Client: Which surface of the target does this binder cover?

Consultant: The target is a lipocalin-like protein from Larkinella arboricola. The binder, a nanobody, covers a largely hydrophobic face of its strands, along with a neighbouring helical stretch and loops bearing acidic residues. All structures and binding outcomes here are computed by structure prediction rather than measured.

Client: Here is the target sequence: MRDIDFINRQYEVSYNIDSTKGMDSARIAGLLNAKTVLNFLEGGQGTVHTQWGMVSKDSSFNWKLQEDQLVINDQSYTVEKLFKGYKLKSDAEMLIFRQQP

And here is the starting nanobody: QVQLQESGGGLVQPGGSLRLSCAASGDTWSILVIGWYRQSPGKQRELVATITRGGSTKHVYSVKGRFTISRENAKNAWYLQMNSLKPEDTGVYYCHARLIFFETSWGQGTQVTVSS

Modelled complex:
């Protein structure tokens, strides 16, 4: 797994977190229905766009590859290659990256 | 947005104990992991312990058996119980939150000094 496998690519993200205890049904629905798109850029940079219905947020992230892991904002994930994307796991969450056109 | 506020630091003799607290406010429902980090003089900030939203904990080897991270279920508060303190535990201790959607938050830090 190399930087070139991510640079200039976009992924839509699906979340699976280890607990929803303490979330009401609106927040759970917001989590499941949020549209989050990551754009990986050169120099270990990236952008995030998250849409929740009529509300959206743009932000940035840092990334690097280290010892067969993808590190995003200092959180390490183990990475499994999928047909058109990746499956990422940490202690608290599992993410599915689906490659965008 | 999540705001974190640490408390409970201070001066203690070797072998003593301290309990650090981290209180969260704002969008606390979005917290996935709470971590304690420390920064010793002249060194980089290092992880000490984490607790996930689901309650899974990890402690680094140097503090295992001496430090315990925990959570108060009815409150947005987390603790680091530090026992058998050593001079090398001296540093600034930071509470850190990993949030959903790749966001994070840091507290301002609380000083712990272990000295005779």
């Amino acid at each position: 797994m190399r930087d070139i496998d991510f640079i200039n690519r976009q992924y839509e993200v699906s979340y699976n977190i280890d607990s929803t205890k303490g979330m009401d049904s609106a927040r759970i629905a917001g989590l499941l229905n949020a549209k989050t798109v990551l754009n990986f850029l050169e120099g270990g940079q990236g952008t995030v766009h998250t849409q929740w219905g009529m509300v959206s947020k743009d932000s940035s992230f840092n990334w690097k590859l280290q010892e067969d892991q993808l590190v995003i904002n200092d959180q390490s994930y183990t990475v499994e290659k999928l047909f058109k994307g990746y499956k990422l796991k940490s202690d608290a969450e599992m993410l599915i990256f689906r490659q965008q056109p | 947005q999540v705001q974190l506020q640490e408390s409970g630091g201070g001066l203690v003799q070797p072998g003593g104990s301290l309990r650090l607290s981290c209180a969260a406010s704002g969008d606390t429902w979005s917290i996935l992991v709470i971590g304690w980090y420390r920064q010793s003089p002249g060194k980089q900030r290092e992880l000490v312990a984490t607790i996930t939203r689901g309650g899974s904990t990890k402690h680094v080897y140097s503090v295992k058996g001496r430090f315990t991270i925990s959570r108060e279920n009815a409150k947005n508060a987390w603790y680091l119980q530090m026992n058998s303190l050593k001079p090398e535990d001296t540093g600034v201790y930071y509470c850190h939150a990993r949030l959903i959607f790749f966001e994070t938050s840091w507290g301002q830090g609380t000083q712990v000094t272990v000295s005779s």

Consultant: Numbering runs sequentially along each chain, without an antibody scheme. At the start, the binder's CDR3 sets F101 and F102 against the strands and pairs E103 with target K57. In CDR2, binder K58 pairs with target D91, and in CDR1, binder W29 rests on target M23 and R27.

Client: The first trial is R53->G + G54->L, in CDR2. What happens?

Consultant: The pair is predicted to impair binding, so the starting design remains the current lead. Binder R53 hydrogen-bonds to the backbone of target S19 and K21, and the G54 backbone to target D18. The variant cannot be placed reliably. Losing arginine's reach or crowding the glycine site could each be responsible.

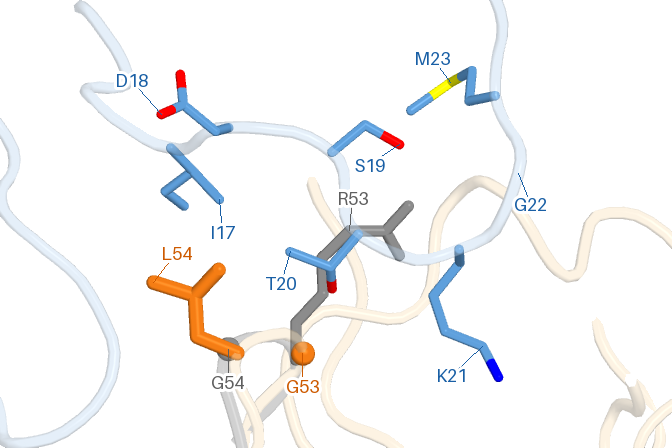
R53->G + G54->L near target D18, S19 and K21, with old side chains gray, new ones orange and target residues blue. These views use one predicted model apiece and draw its polar contacts as dashes; the description keeps to bonds found in a majority of the models.

Client: What about R98->N + F101->Y, in CDR3?

Consultant: These are predicted to improve binding, and both enter the current lead. Binder Y101 keeps phenylalanine's contacts with target Y15, L31, A34, T50 and W52, and adds a hydrogen bond to W52. Position 98 trades contact with target Q75 for a hydrogen bond to the N73 backbone, while binder framework residue Y37 gains one to target D74. Together these may outweigh a few lost CDR1 and CDR2 contacts.

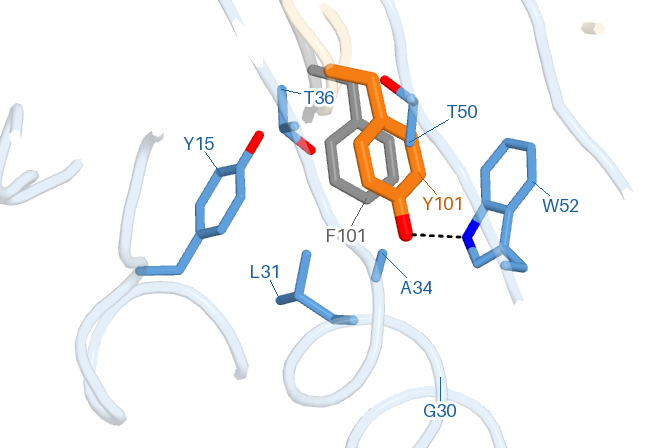
F101->Y among target Y15, L31, T50 and W52.

Client: And Y101->V + F102->I?

Consultant: Replacing both rings is predicted to impair binding, so neither edit stays. Binder V101 no longer reaches target T50 or W52. I102 still meets target L38 and I72 and finds V48 and F61, but loses V13, L95 and the backbone hydrogen bond to N73. The smaller side chains probably fill this surface less well.

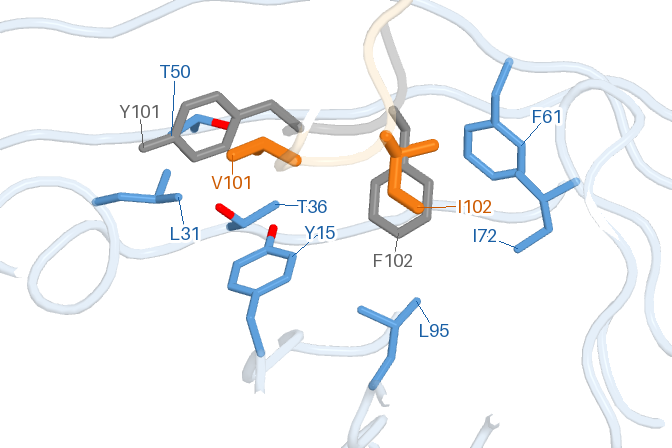
Y101->V + F102->I near target Y15, L31, F61 and I72.

Client: How does T52->E + Y101->F fare?

Consultant: It is predicted to impair binding sharply. Binder T52 lies against target D91 and A92, whereas E52 only grazes Q75. F101 keeps target Y15 and L31 but loses the W52 hydrogen bond. Since the starting design accommodates F101, I suspect the acid introduced near D91, though the edits are not separated.

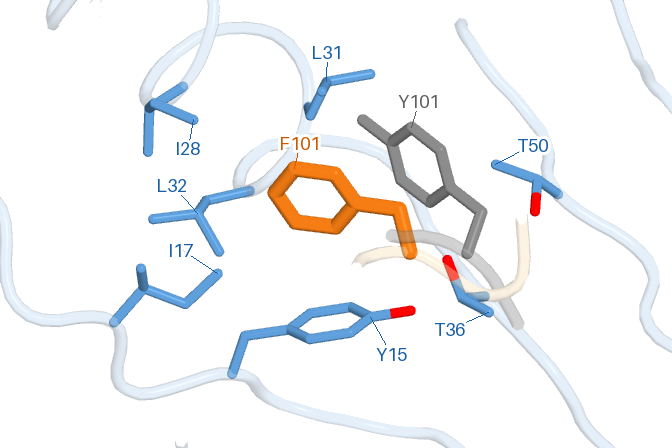
Y101->F near target Y15, L31 and T50.

Client: What comes of S56->N + F102->Y?

Consultant: The model predicts severely impaired binding and finds no dependable arrangement for the complex. Binder S56 only brushes target D91, but F102 nestles among target V13, L38, I72 and L95. A hydroxyl may be costly to bury in that oily pocket.

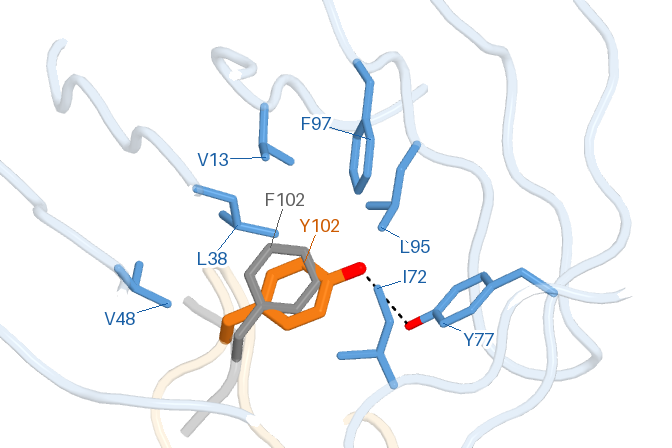
F102->Y among target V13, L38, I72 and L95.

Client: Suppose we take Y101->P + T104->V.

Consultant: Predicted binding is essentially unchanged, and the current lead stands. Binder P101 touches just target T36 and T50, while V104 meets target N73 as threonine does. New contacts from binder L32 to target A92 and E93, and from binder I100 to target Y15, may compensate. In this combination, a ring as large as tyrosine's appears dispensable.

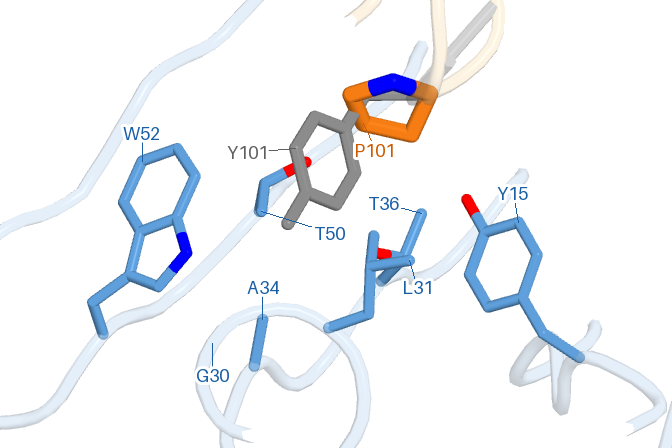
Y101->P near target T36, T50 and W52.

Client: What does S56->E + F102->L do?

Consultant: It is predicted to impair binding greatly, leaving the nanobody's position uncertain. Glutamate brings a negative charge near target D91, and leucine offers the hydrophobic pocket less bulk than binder F102. Either could contribute.

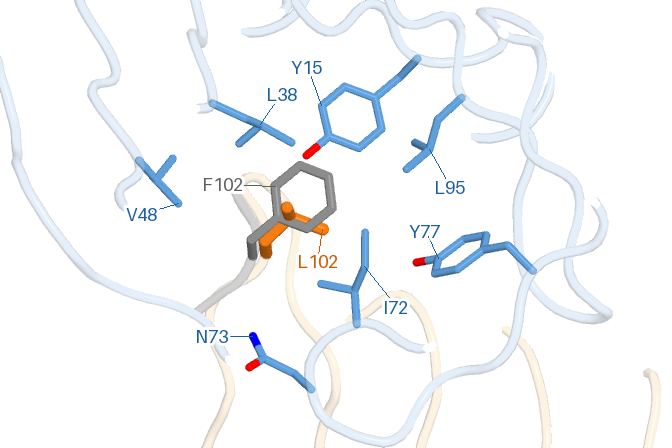
F102->L near target L38, I72 and L95.

Client: And R53->Y + F102->S?

Consultant: Again the prediction is heavily impaired binding, with no trustworthy placement. The edits remove the arginine that hydrogen-bonds to the target S19 backbone and the ring that sits against target L38 and I72. Small, polar serine would probably leave that pocket unfilled.

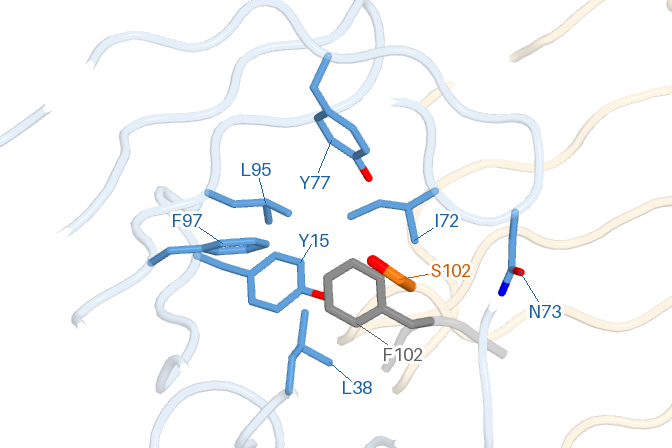
F102->S near target L38, I72 and L95.

Client: How about V33->I + F102->L?

Consultant: This pair is also predicted to impair binding substantially. Binder L102 keeps the backbone hydrogen bond to target N73, but of its hydrophobic partners only L38 remains. The hydrogen bonds from binder Y37 and N98 disappear too. Firmer contact between binder I33 and target A92, plus some regained CDR1 and CDR2 contacts, seems too little compensation.

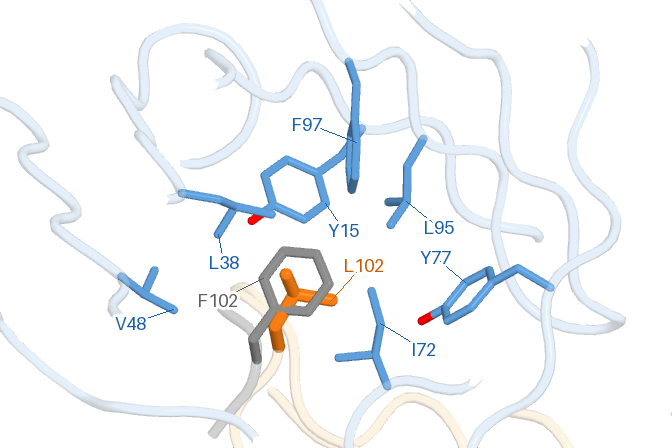
F102->L near target L38, V48, I72 and L95.

Client: What follows from W29->Y + N98->R?

Consultant: They are predicted to impair binding, and the nanobody shifts on the target. Binder Y29 keeps target R27 but loses M23. R98 exchanges the hydrogen bond to the target N73 backbone for contact with Q75 and a salt bridge to E93. Meanwhile, binder Y37 loses target D74, and binder Y101 loses target L31 and A34. The new charge pair apparently cannot offset this rearrangement.

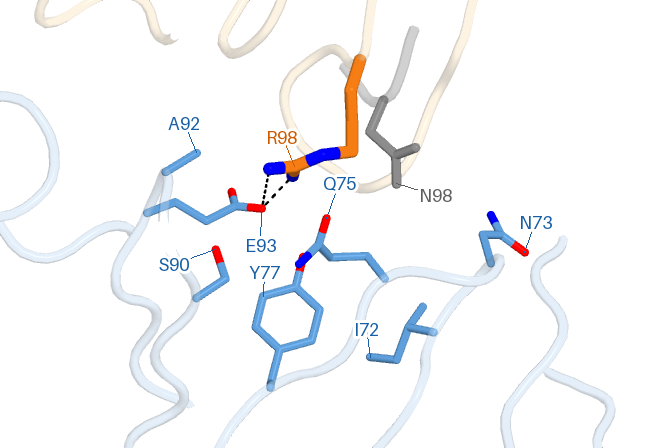
N98->R near target N73, Q75 and E93.

Client: Take K58->R + F102->S.

Consultant: Expect a large predicted impairment of binding, with no clear docking position. Arginine could in principle preserve binder K58's salt bridge to target D91, so stripping the ring from the pocket is the likelier cause.

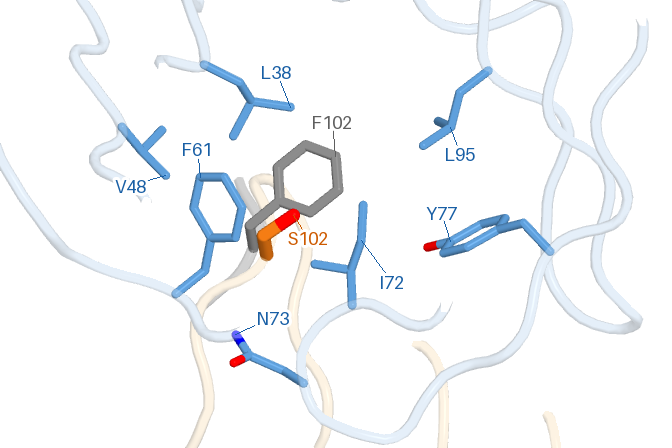
F102->S near target L38, V48, F61 and I72.

Client: What about V33->P + F102->L?

Consultant: These are predicted to impair binding markedly, and the model cannot settle on a complex. Binder V33 only skims target Q75 and A92, but proline could distort its backbone. Leucine at 102 is also common to several large setbacks, although always with another edit.

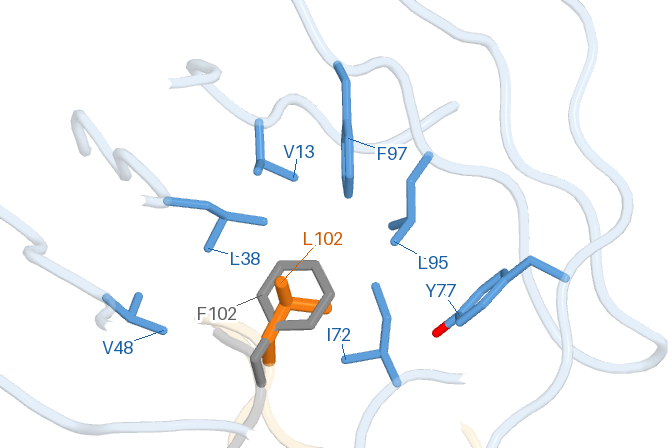
F102->L among target V13, L38, I72 and L95.

Client: And W29->D by itself?

Consultant: This edit is predicted to improve binding and joins the current lead. Binder D29 gives up tryptophan's contacts with target M23 and R27 and hydrogen-bonds to the target D24 backbone, despite the nearby like charge. Binder D27 now forms a salt bridge with target R27, which binder I100 also touches. Removing the bulky ring may free that arginine for better partners.

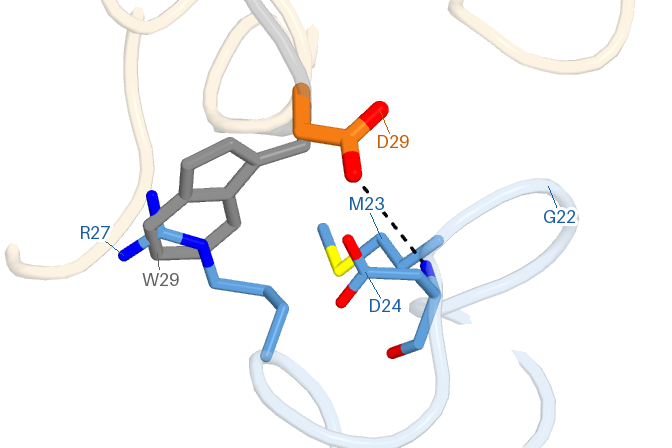
W29->D beside target M23, D24 and R27.

Client: What happens with F102->Y + E103->D?

Consultant: The pair is predicted to impair binding severely, with no credible placement. Tyrosine again brings a hydroxyl to the hydrophobic pocket, and the shorter aspartate may struggle to keep binder E103's salt bridge with target K57. Their shares cannot be separated.

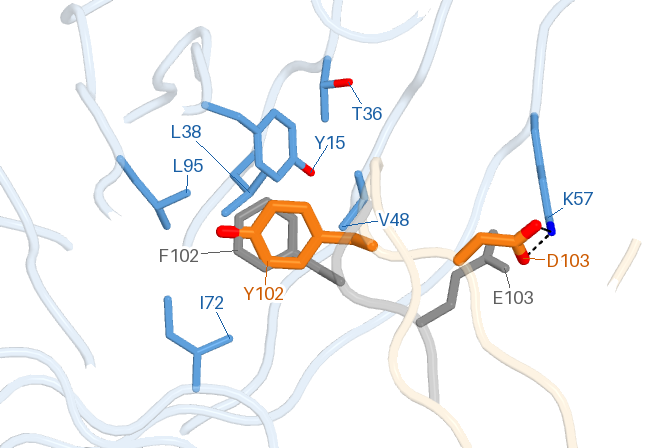
F102->Y + E103->D near target L38, K57 and I72.

Client: How does S30->L + I100->Y turn out?

Consultant: Binding is predicted to improve, and both edits pass into the current lead. Where binder I100 touches target R27, Y100 lies against Y15, M23 and L31 and hydrogen-bonds to S19, including its backbone. Binder Y101 loses some packing but gains a hydrogen bond to the target L31 backbone. L30, like serine, only grazes target R27. Tyrosine's mix of ring and hydroxyl therefore seems the likelier contributor, though it is not tested alone.

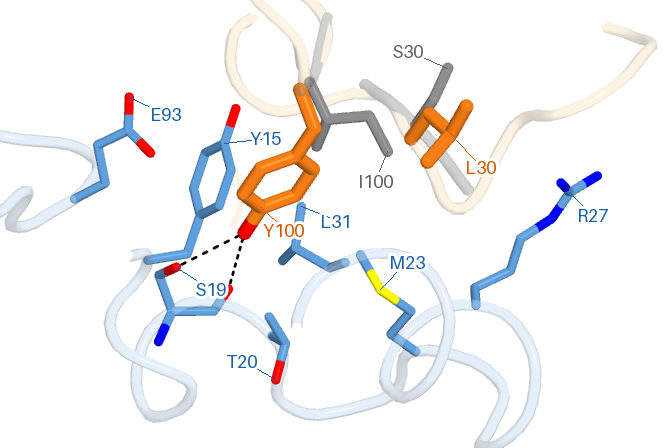
S30->L + I100->Y near target Y15, S19, M23, R27 and L31.

Client: What about F102->E alone?

Consultant: That is predicted to impair binding drastically, and no reliable complex emerges. In the current lead, binder F102 contacts target V13, T36, L38, V48, I72 and L95. Glutamate would presumably have to shed its water there without finding an opposite charge.

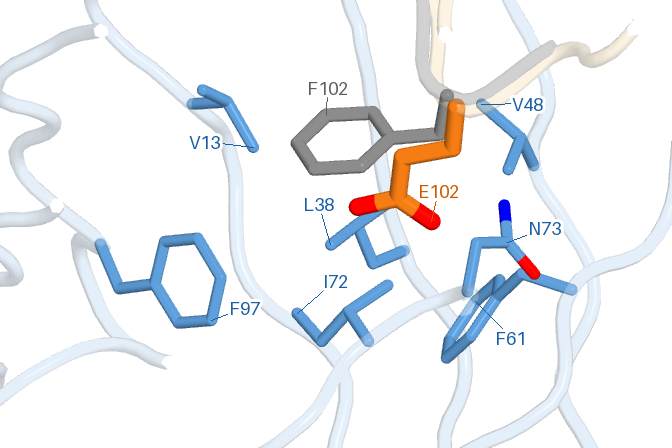
F102->E laid onto the current lead's pose, among target V13, L38, V48 and I72.

Client: And D29->G?

Consultant: Predicted binding hardly changes, so the current lead keeps D29. Glycine loses the hydrogen bond to the target D24 backbone and only brushes M23 and R27, while binder L30 settles against target R27. This suggests that the earlier gain owes more to removing tryptophan than to adding aspartate.

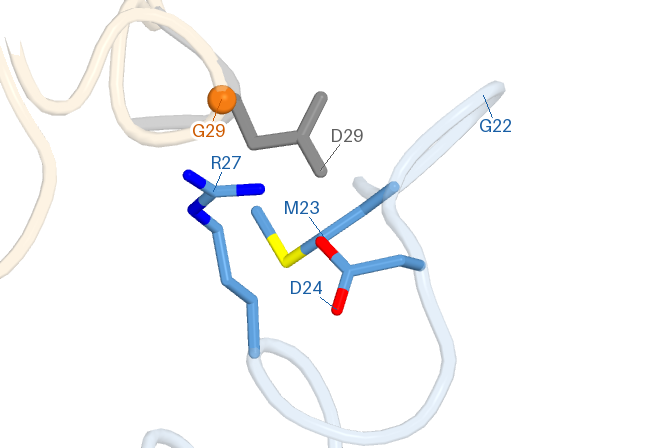
D29->G beside target M23, D24 and R27.

Client: What does K58->N + N98->R give?

Consultant: The combination is predicted to impair binding. Binder N58 loses the salt bridge to target D91 and finds no lasting partner. R98 keeps the hydrogen bond to the target N73 backbone and adds one to Q75, but binder Y37 again loses target D74. Those losses plausibly outweigh the additions.

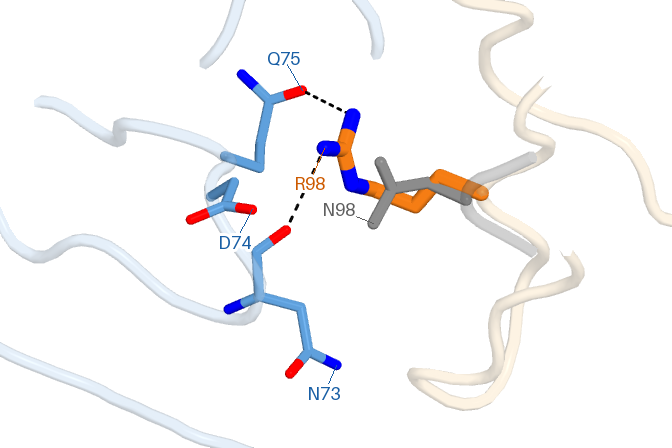
N98->R beside target N73, D74 and Q75.

Client: And F102->I alone?

Consultant: It is predicted to impair binding and is not kept. Binder I102 touches only target L38 and F61, giving up the rest of the pocket and the backbone hydrogen bond to N73. Hydrophobicity alone seems insufficient without phenylalanine's size and flat shape.

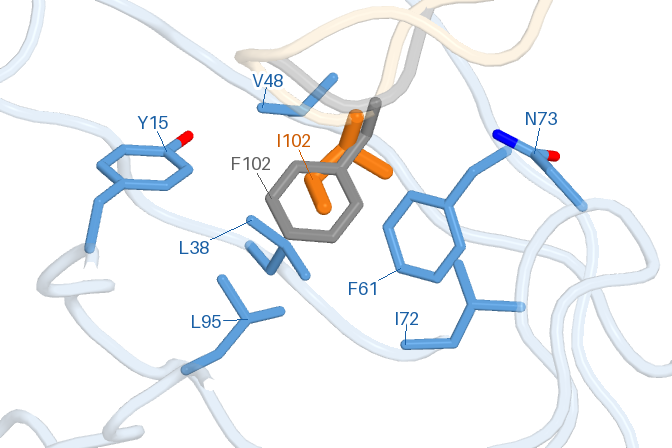
F102->I near target L38, F61, I72 and N73.

Client: Which design comes out best overall?

Consultant: The one carrying W29->D + S30->L + R98->N + I100->Y + F101->Y. It is predicted to bind far better than the start, with a confidently modelled interface.

Its sequence is: QVQLQESGGGLVQPGGSLRLSCAASGDTDLILVIGWYRQSPGKQRELVATITRGGSTKHVYSVKGRFTISRENAKNAWYLQMNSLKPEDTGVYYCHANLYYFETSWGQGTQVTVSS

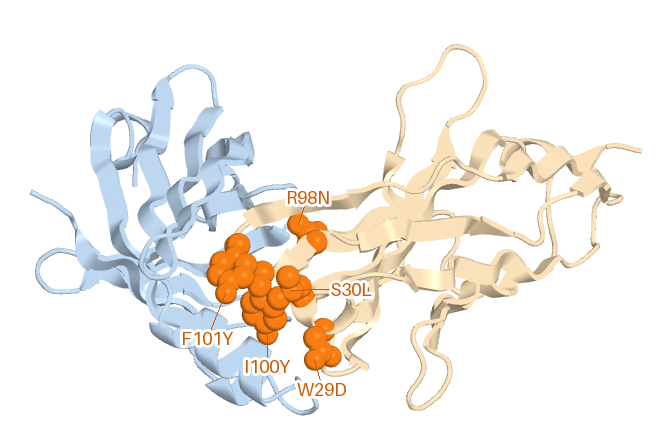
The whole final complex, with the target pale blue, the binder pale orange and side chains that differ from the start as orange spheres.

Client: So what does this target want from a binder?

Consultant: Above all, the predictions favor phenylalanine at binder position 102, filling the pocket around target L38, I72 and L95. Every variant replacing it fares worse, and the single edits to glutamate and isoleucine isolate its role. Beside it, they favor tyrosine at 100, reaching target Y15 and S19, and at 101, against target L31 and W52, although 101 tolerates proline in one pairing.

Around that core, the favored design has asparagine at 98 for the target N73 backbone, binder Y37 for target D74, and charge pairs from binder D27, K58 and E103 to target R27, D91 and K57, respectively. None of these is tested alone. Position 29 does well with a small residue, either aspartate or glycine.

The predictions argue against tryptophan at 29 and against smaller, polar or charged replacements at 102. More tentatively, since the evidence comes from paired edits, they disfavor arginine at 98 and acids at 52 or 56, near target D91.